# A nanobody against a HEAT repeat protein

## The starting interface

We began with a 125-residue nanobody resting all three CDR loops on a HEAT repeat domain-containing protein from unclassified Spirochaetota. Every structure and effect I describe is a model's prediction, plausible but never checked by experiment.

The target: MERNMKKFFIAIMSVMLMSTLLYSADKSAKQYIADLDPAKDEAVIVAAADWCGKEKEKGAISSLTALCTDSREAVRLHAVMALGYIGKEDAVDALNKRLLTDESAEVRYAAVLATVRIGSKKSLEAWKEAKEKENDPFIKDFLVKMEEKARGK

The starting binder: EVQLLESGGGLVQPGGSLRLSCAASGRTDGIWRMGWFRQAPGKGREFVATINLLGDNTYYGDSVKGRFTISRDNSKNTAYLQMNSLRAEDTAVYYCAAVKFGIDDVYDPSEYDYWGQGTQVTVSS

Predicted complex (target, then binder):
């Protein structure tokens, strides 16, 4: 009885740990997407955006797109970065708008990188306009170098 | 147009390694994405790996994750597939694929516009 109970407890604990890991993974994806809520604290949103980008979570695209216009720079920045890592056409219109019009140079640069990662034809006009209008010399230099690299230079 | 030429295929023992190359020529400006697909006899074309222009957005087929690594050298217009820990199930013709702009479904061969002739990889004990 005692030895069989120890083996039984060890087996139960092993199954419970494995079940908890699997359940936490499923719950974590849904919870992270739910945390992409502008009513939440900045740190919560940023962590969720980073997780969704790292995991290339397609289910997060619409929420991340809405966060691209959040009043908080850190929220916009991390939403843009996440959309670039997810890498889907659905995000391109929002990213093009950020790279042309965001007041933060950091967000504009992140949006340029995100659109280059995606590579949509819809960004060709945005990149051309950004090269002409961008005042930040680092971003402008990147746009020139990116065009040269795309031509195999 | 864009022409793709694969090389580096061959016969290898299980557990071995091969490195495939795909050289792009012709009008190679703006090749945003390059990838690898494979086809074993009697099977459909299976997604293997894909990489964007910057090299920072990659996808792998589940059967090759952790064993294969895709990279590219834009100065040579060449993509590479490093294949480690090869198995009999990796035996196939490997095709290089490319597209000039980004695509939504990187796993779908119909989204890629340019294709190489293929190179045979045989993993046999």
């Amino acid at each position: 009885m005692e030895r069989n109970m120890k083996k039984f407890f060890i087996a139960i604990m092993s199954v419970m740990l494995m079940s908890t890991l699997l359940y936490s993974a499923d719950k974590s994806a849904k919870q992270y997407i739910a945390d992409l809520d502008p009513a939440k604290d900045e740190a919560v949103i940023v962590a969720a955006a980073d997780w969704c980008g790292k995991e290339k979570e397609k289910g997060a695209i619409s929420s991340l797109t809405a966060l691209c216009t959040d009043s908080r720079e850190a929220v916009r920045l991390h939403a843009v970065m996440a959309l670039g890592y997810i890498g889907k056409e659905d995000a391109v219109d929002a990213l093009n708008k950020r790279l042309l019009t965001d007041e933060s140079a950091e967000v504009r640069y992140a949006a340029v990188l995100a659109t280059v990662r995606i590579g949509s034809k819809k960004s060709l006009e945005a990149w051309k306009e950004a090269k002409e209008k961008e005042n930040d010399p680092f971003i402008k230099d990147f746009l020139v170098k990116m065009e040269e690299k795309a031509r195999g230079k | 147009e864009v022409q793709l030429l694969e090389s580096g295929g061959g016969l290898v023992q299980p557990g071995g390694s091969l490195r495939l190359s795909c050289a792009a020529s012709g009008r190679t400006d703006g090749i945003w994405r390059m990838g690898w697909f494979r086809q074993a006899p009697g099977k459909g074309r299976e997604f293997v790996a894909t990489i964007n222009l910057l090299g920072d957005n990659t996808y792998y087929g589940d059967s090759v994750k952790g064993r294969f690594t895709i990279s590219r050298d834009n100065s040579k217009n060449t993509a590479y597939l490093q294949m480690n820990s090869l198995r009999a199930e990796d035996t196939a013709v490997y095709y290089c694929a490319a597209v000039k702009f980004g695509i939504d479904d990187v796993y779908d061969p119909s989204e890629y516009d340019y294709w190489g002739q293929g190179t045979q990889v045989t993993v046999s004990s």

Numbering runs sequentially along each chain, without an antibody scheme. CDR1 set Trp32 against the target's Val116, Gly119, Trp127 and Ala150. CDR2 reached the target's Lys56 and Arg117, while CDR3 laid Phe101 on its Lys121 and Leu124. Each variant was built on, and compared with, the best design so far, which I'll call the template.

## CDR2 and its CDR1 neighbor

We started with L53W/L54V/D56Q. The leucines had touched the target's Ala150 and Val116, and the aspartate had formed a salt bridge with its Arg117. Predicted affinity stood below the template's. No reliable pose emerged; altered hydrophobic fit or the lost charge could have been responsible.

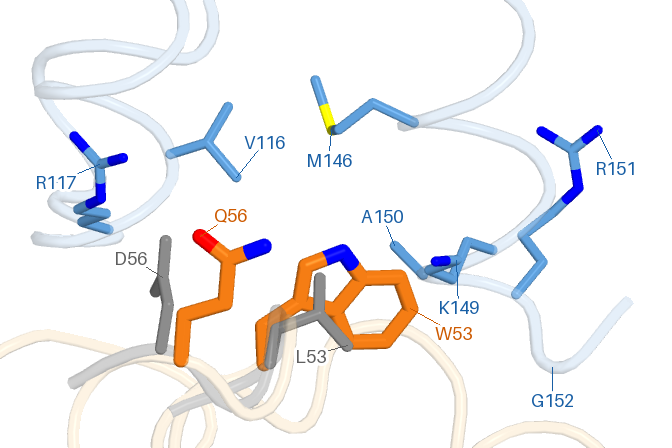
L53W and D56Q are overlaid on the template's pose near target Val116, Arg117 and Ala150, with old side chains gray, new ones orange and target residues blue. Throughout, dashed lines are the polar contacts of just the one model drawn; a bond that most other predictions lack is treated as absent in the text.

R33W replaced a CDR1 arginine that grazed the target's Arg117. In predicted binding, the advantage went to the variant by a wide margin, and it became the template. The tryptophan only brushed the target's Arg117 and Ile118, but binder Asp29 and Trp32 gained contact with target Lys149, and binder Asn57 with target Lys56. Binder Asp104 lost hydrogen bonds. Removing a positive charge near Arg117 may have let the loops settle differently.

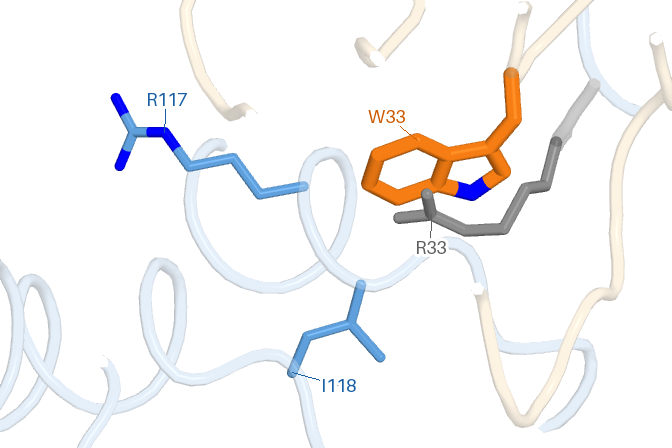
R33W is shown beside target Arg117 and Ile118.

## The aromatic contacts and their surroundings

Next came W32Y/Y59E/F101N. Trp32 had hydrogen-bonded to the backbone of target Val116 and shared the surface around target Trp127 and Ala150 with Phe101, while Tyr59 lay against target Lys56. The binder was now predicted to engage much less readily. It had no dependable pose, perhaps because two large hydrophobic contacts shrank together.

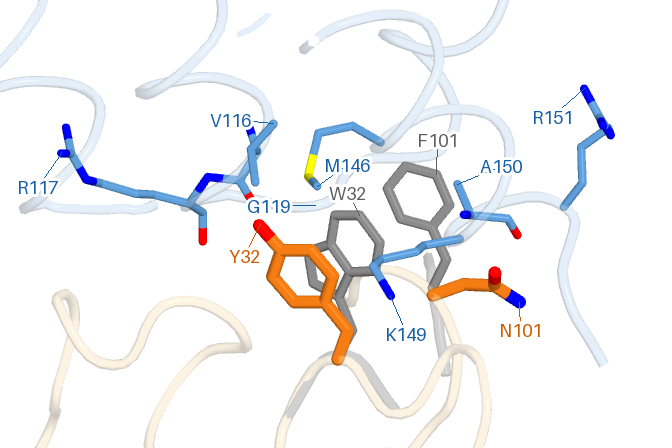
W32Y and F101N are overlaid on the template's pose near target Val116, Gly119 and Ala150.

W32Y/Y59R/F101Y changed the same residues, with the same contacts at stake. Computed binding moved sharply downward. Again the pose was uncertain, so keeping rings at 32 and 101 was not enough in this combination.

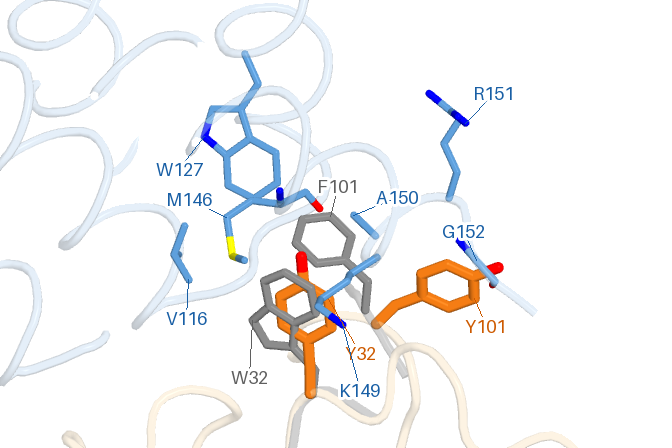
W32Y and F101Y are overlaid on the template's pose near target Val116, Trp127 and Ala150.

D29S/F101I replaced the aspartate paired with target Lys149 and the phenylalanine spanning target Gly119, Ser120, Lys121, Leu124, Trp127 and Ala150. I'd call it a heavy loser for predicted binding. Ser29 reached the target's Gly152 and Lys153, while Ile101 kept only Lys121 and Leu124, and CDR2 lost contacts too. Reduced coverage was a plausible cause.

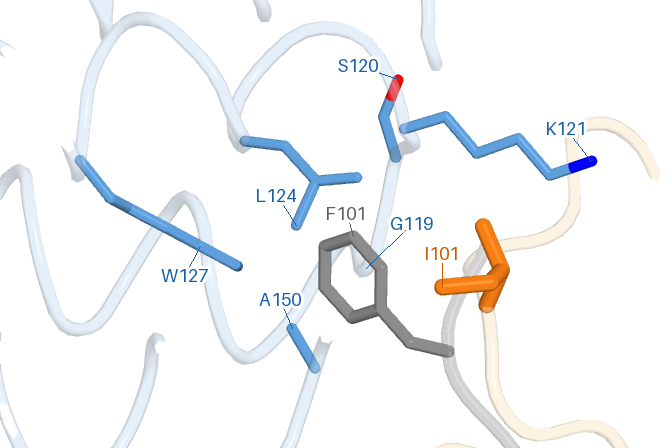
F101I is shown among target Gly119, Lys121, Leu124 and Trp127.

F101I/I103V paired that same phenylalanine edit with trimming an isoleucine that skimmed target Ile118 and Gly119. This variant was expected to be less able to bind. Val103 still skimmed them, and Ile101 kept most of the ring's partners, though not Lys121. A branched side chain may have covered this surface less well than a flat ring.

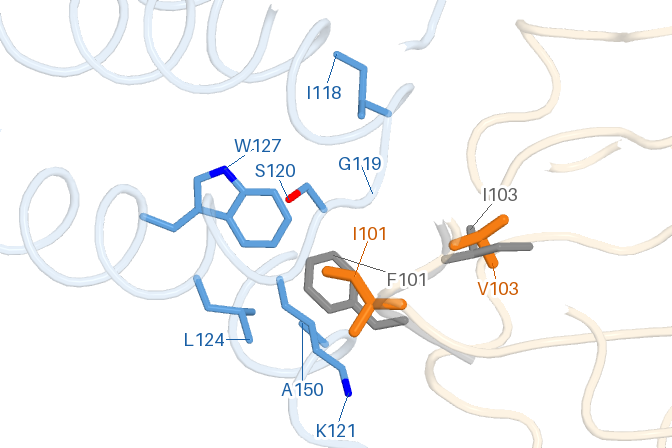
F101I and I103V are shown near target Ile118, Gly119, Leu124 and Trp127.

W32F/I103F exchanged the tryptophan bonded to target Val116 and enlarged the isoleucine near target Ile118. Predicted affinity fell far below the template's, with no trustworthy pose. Phenylalanine lacks tryptophan's hydrogen-bond donor, though crowding at 103 was also possible.

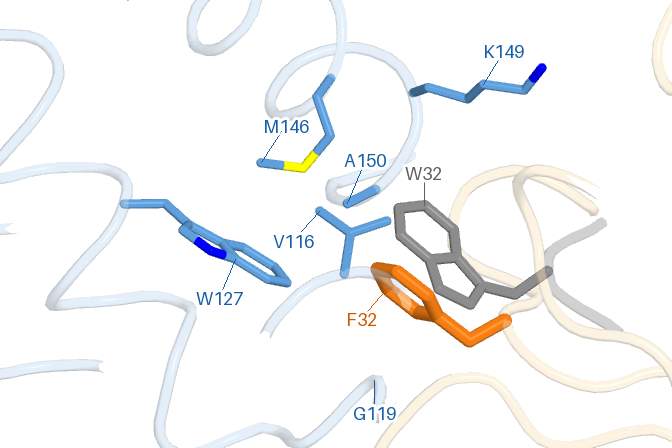
W32F is shown near target Val116, Gly119 and Trp127.

W32L/D56Q altered the same tryptophan and the aspartate paired with target Arg117. The modelled binding comparison strongly favored the template. No pose was convincing. Every replacement of Trp32 had fared badly, suggesting that its broad ring and donor mattered, although it was never edited alone.

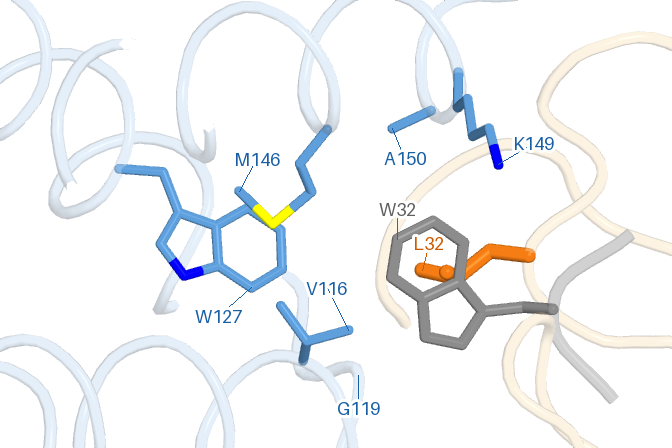
W32L is shown near target Val116, Trp127 and Ala150.

G102Y added a side chain where the binder's backbone hydrogen-bonded to that of target Gly119. The binder was predicted to attach less readily. The tyrosine kept that bond and reached target Lys88, Glu89 and Ile118, but CDR1 lost its hold on target Lys149. The added bulk probably shifted the binder, costing more than it gained.

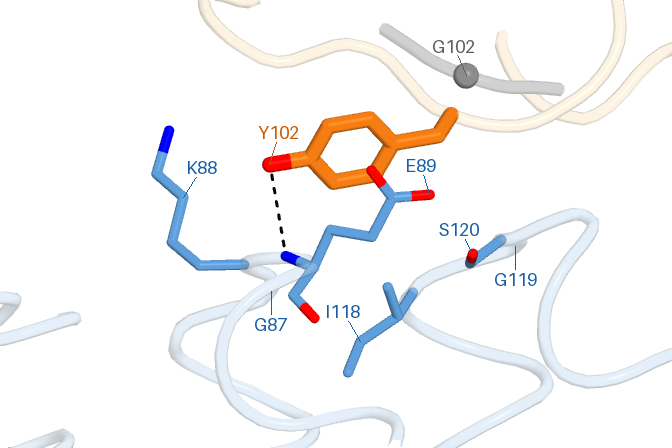
G102Y is shown near target Lys88, Glu89, Ile118 and Gly119, with the old binder overlaid on the new pose.

## The polar rim

W33I/N57S replaced the tryptophan brushing target Arg117 and Ile118, and an asparagine that hydrogen-bonded to target Lys56 and Gly84 and lay against Tyr85 and Arg117. Predicted binding went steeply down. Ile33 made no lasting contact, Ser57 kept only Arg117, and CDR1 again left target Lys149. Serine may have been too short for the asparagine's bonds, and isoleucine may have supported the loops poorly.

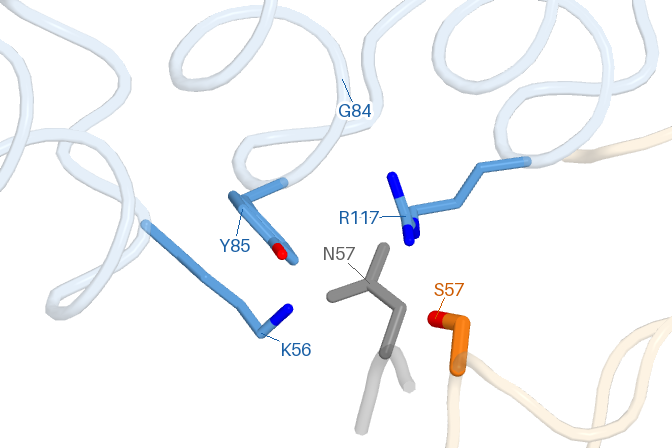
N57S is shown near target Lys56, Gly84, Tyr85 and Arg117.

D56I/D104I removed two negative charges, one paired with target Arg117 and one close to the like-charged target Glu89. For computed binding, I'd call this a major loss. The pose was unresolved, and any relief of repulsion was perhaps outweighed by losing the salt bridge.

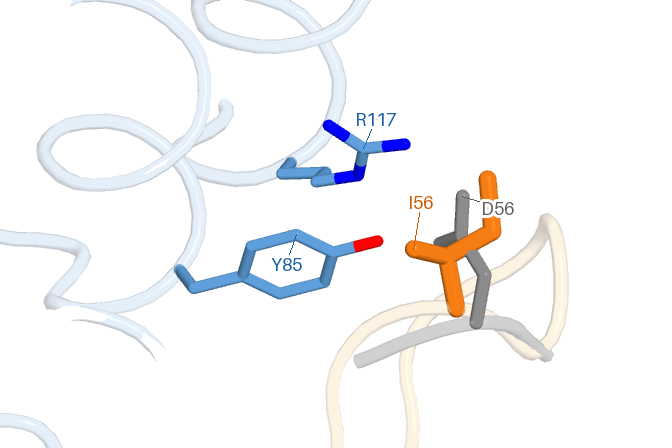
D56I is overlaid on the template's pose near target Tyr85 and Arg117.

N57H/F101N changed the asparagine bonded to target Lys56 and Gly84, and the ring on target Leu124 and Trp127. The model left this binder far less able to bind, and could not place it reliably. Disturbing a polar network and a hydrophobic contact together may have been too much.

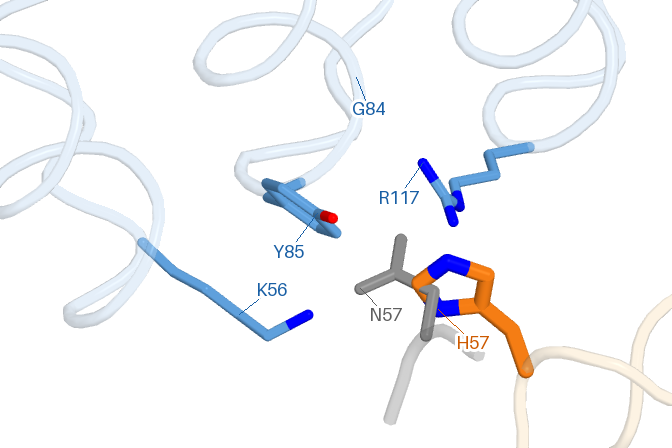
N57H is shown near target Lys56, Gly84, Tyr85 and Arg117.

In D29S/T58P/K100R, the old residues had contacted the target's three lysines 149, 56 and 153, respectively. Predicted affinity stood above the template's, and all three edits were carried forward. Ser29 made a backbone hydrogen bond to Lys149, Pro58 merely grazed Lys56, and Arg100 grazed target Gly152. Binder Tyr59 also lost hydrogen bonds, so contacts did not explain the gain; proline may have stiffened CDR2.

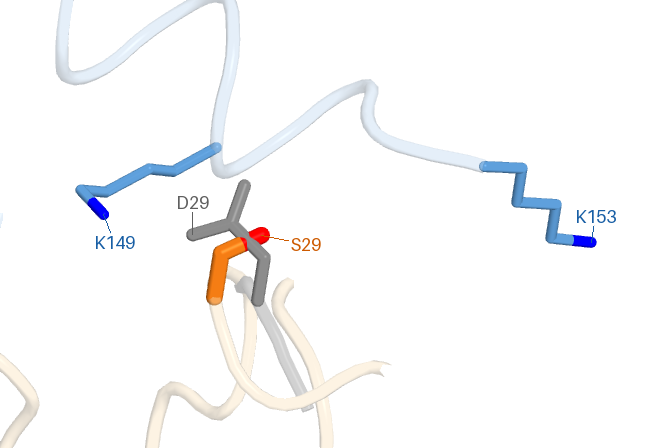
D29S is shown near target Lys149 and Lys153.

## The flanks of the binding loops

V99A/I103V shortened a valine with no lasting target contact and an isoleucine just touching target Gly119. The advantage in predicted binding went to the variant, our new template. Ala99 stayed clear of the target and Val103 brushed its Ile118 and Gly119, so the contacts offered no clear explanation.

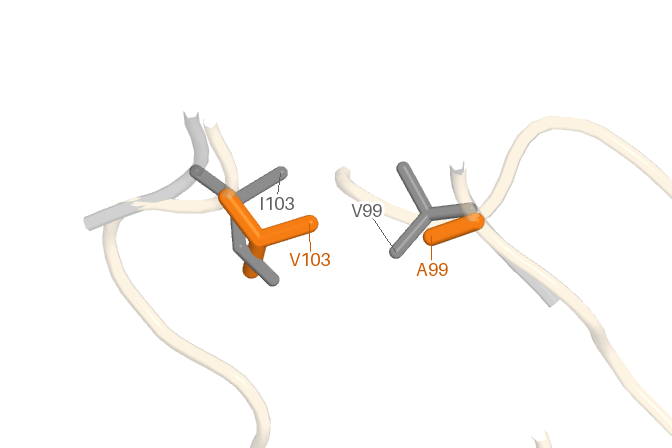
I103V and V99A are shown, with no target residue close enough to draw.

L54E/P58T replaced the leucine on target Val116 and the proline near target Lys56. The binder was now expected to bind far less readily. Thr58 regained its backbone bond to Lys56, but Glu54 only grazed target Met146, and binder Asn57 left target Tyr85. A charge probably suited that hydrophobic patch poorly, though losing proline may also have counted.

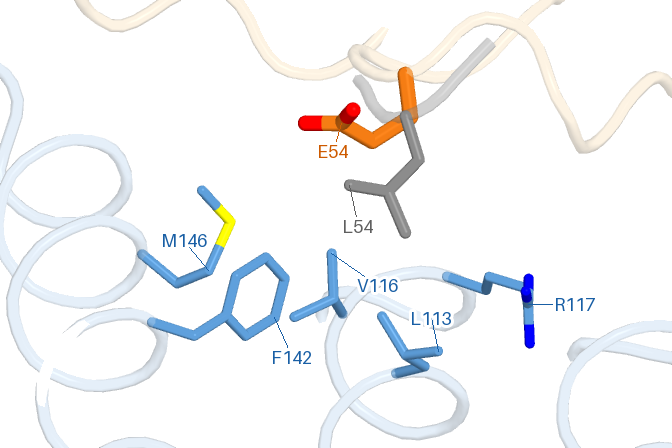
L54E is shown near target Leu113, Val116, Arg117 and Met146.

L53G/Y59L edited a leucine then resting on target Met146 and Lys149, and the tyrosine on target Lys56. Modelled binding moved downward. Leu59 still met Lys56, but Gly53 made no steady contact, and binder Trp32 lost its Val116 hydrogen bond and some packing. Leu53 may have been bracing the tryptophan.

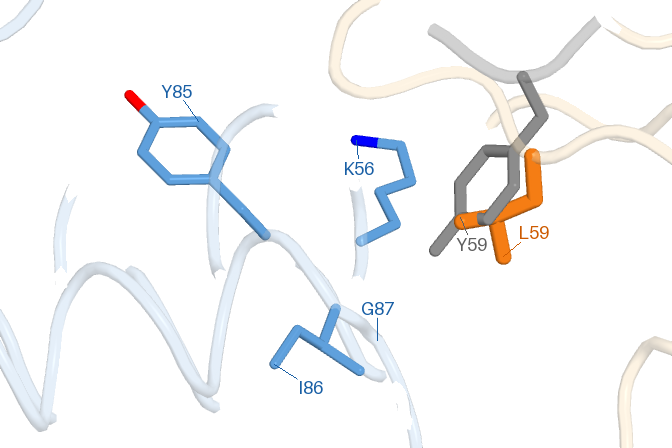
Y59L is shown near target Lys56, Tyr85 and Ile86.

S29D/N52D put aspartates in place of a serine grazing target Lys149 and Lys153 and an asparagine grazing target Arg117. I'd call it a winner for predicted binding, and it became the template. Asp29 stayed peripheral, Asp52 settled against Arg117, and binder Leu54 gained target Leu113 and Arg117. Negative charge plausibly suited these basic surroundings, although neither edit was tested alone.

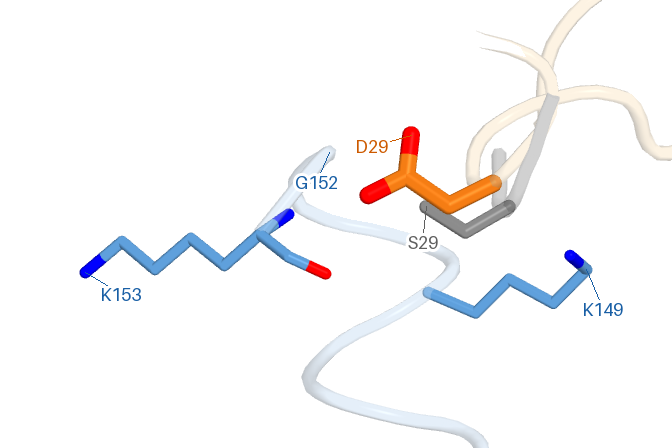
S29D is shown near target Lys149, Gly152 and Lys153.

W33R/D52N/P58T restored starting residues where tryptophan brushed target Arg117 and Ile118, aspartate lay on Arg117, and proline grazed target Lys56. This variant was predicted to be much less able to bind. Asn52 and Thr58 made hydrogen bonds, but Arg33 had no steady contact, and the binder's Trp32, Leu54 and Asn57 each lost an interaction. Returning positive charge near Arg117 probably contributed.

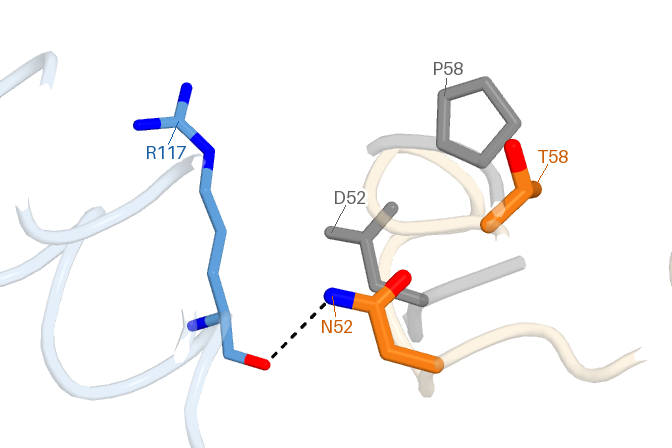
D52N and P58T are shown with target Arg117.

## What the target wants

The best design overall carried R33W/N52D/T58P/V99A/K100R/I103V, with Asp29 restored. It had a confidently modelled interface and far better predicted binding than the start.

Its sequence: EVQLLESGGGLVQPGGSLRLSCAASGRTDGIWWMGWFRQAPGKGREFVATIDLLGDNPYYGDSVKGRFTISRDNSKNTAYLQMNSLRAEDTAVYYCAAARFGVDDVYDPSEYDYWGQGTQVTVSS

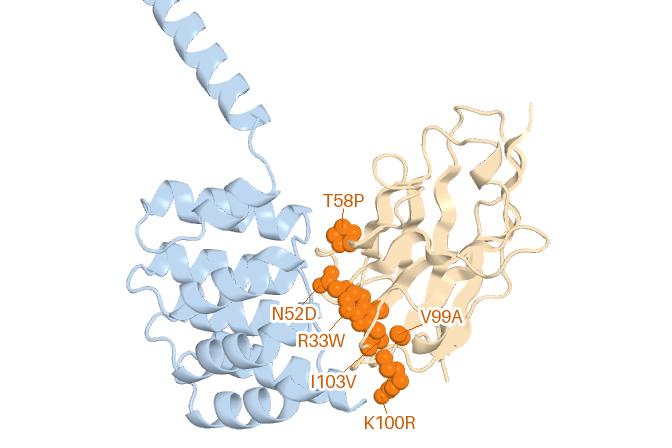
The final complex is shown with the target pale blue, the binder pale orange and side chains that differ from the start as orange spheres.

The predictions favor large aromatics, the binder's Trp32 and Phe101, over the target surface around Gly119, Trp127 and Ala150. Beside them, they favor leucines at binder positions 53 and 54 against target Met146, Leu113 and Val116, and glycine at 102 for a close backbone approach.

Around target Arg117, they favor aspartates at binder positions 52 and 56 and tryptophan at 33, the only gain isolated by a single edit. Toward target Lys56 and Tyr85, they favor the binder's hydrogen-bonding Asn57, followed by Pro58 and Tyr59.

Most of these preferences rest on combined edits. With that caution, the predictions argue against shrinking the aromatics, putting charge at 54 or arginine at 33, giving up the Asp56 salt bridge, or adding bulk at 102 for the sake of extra contacts.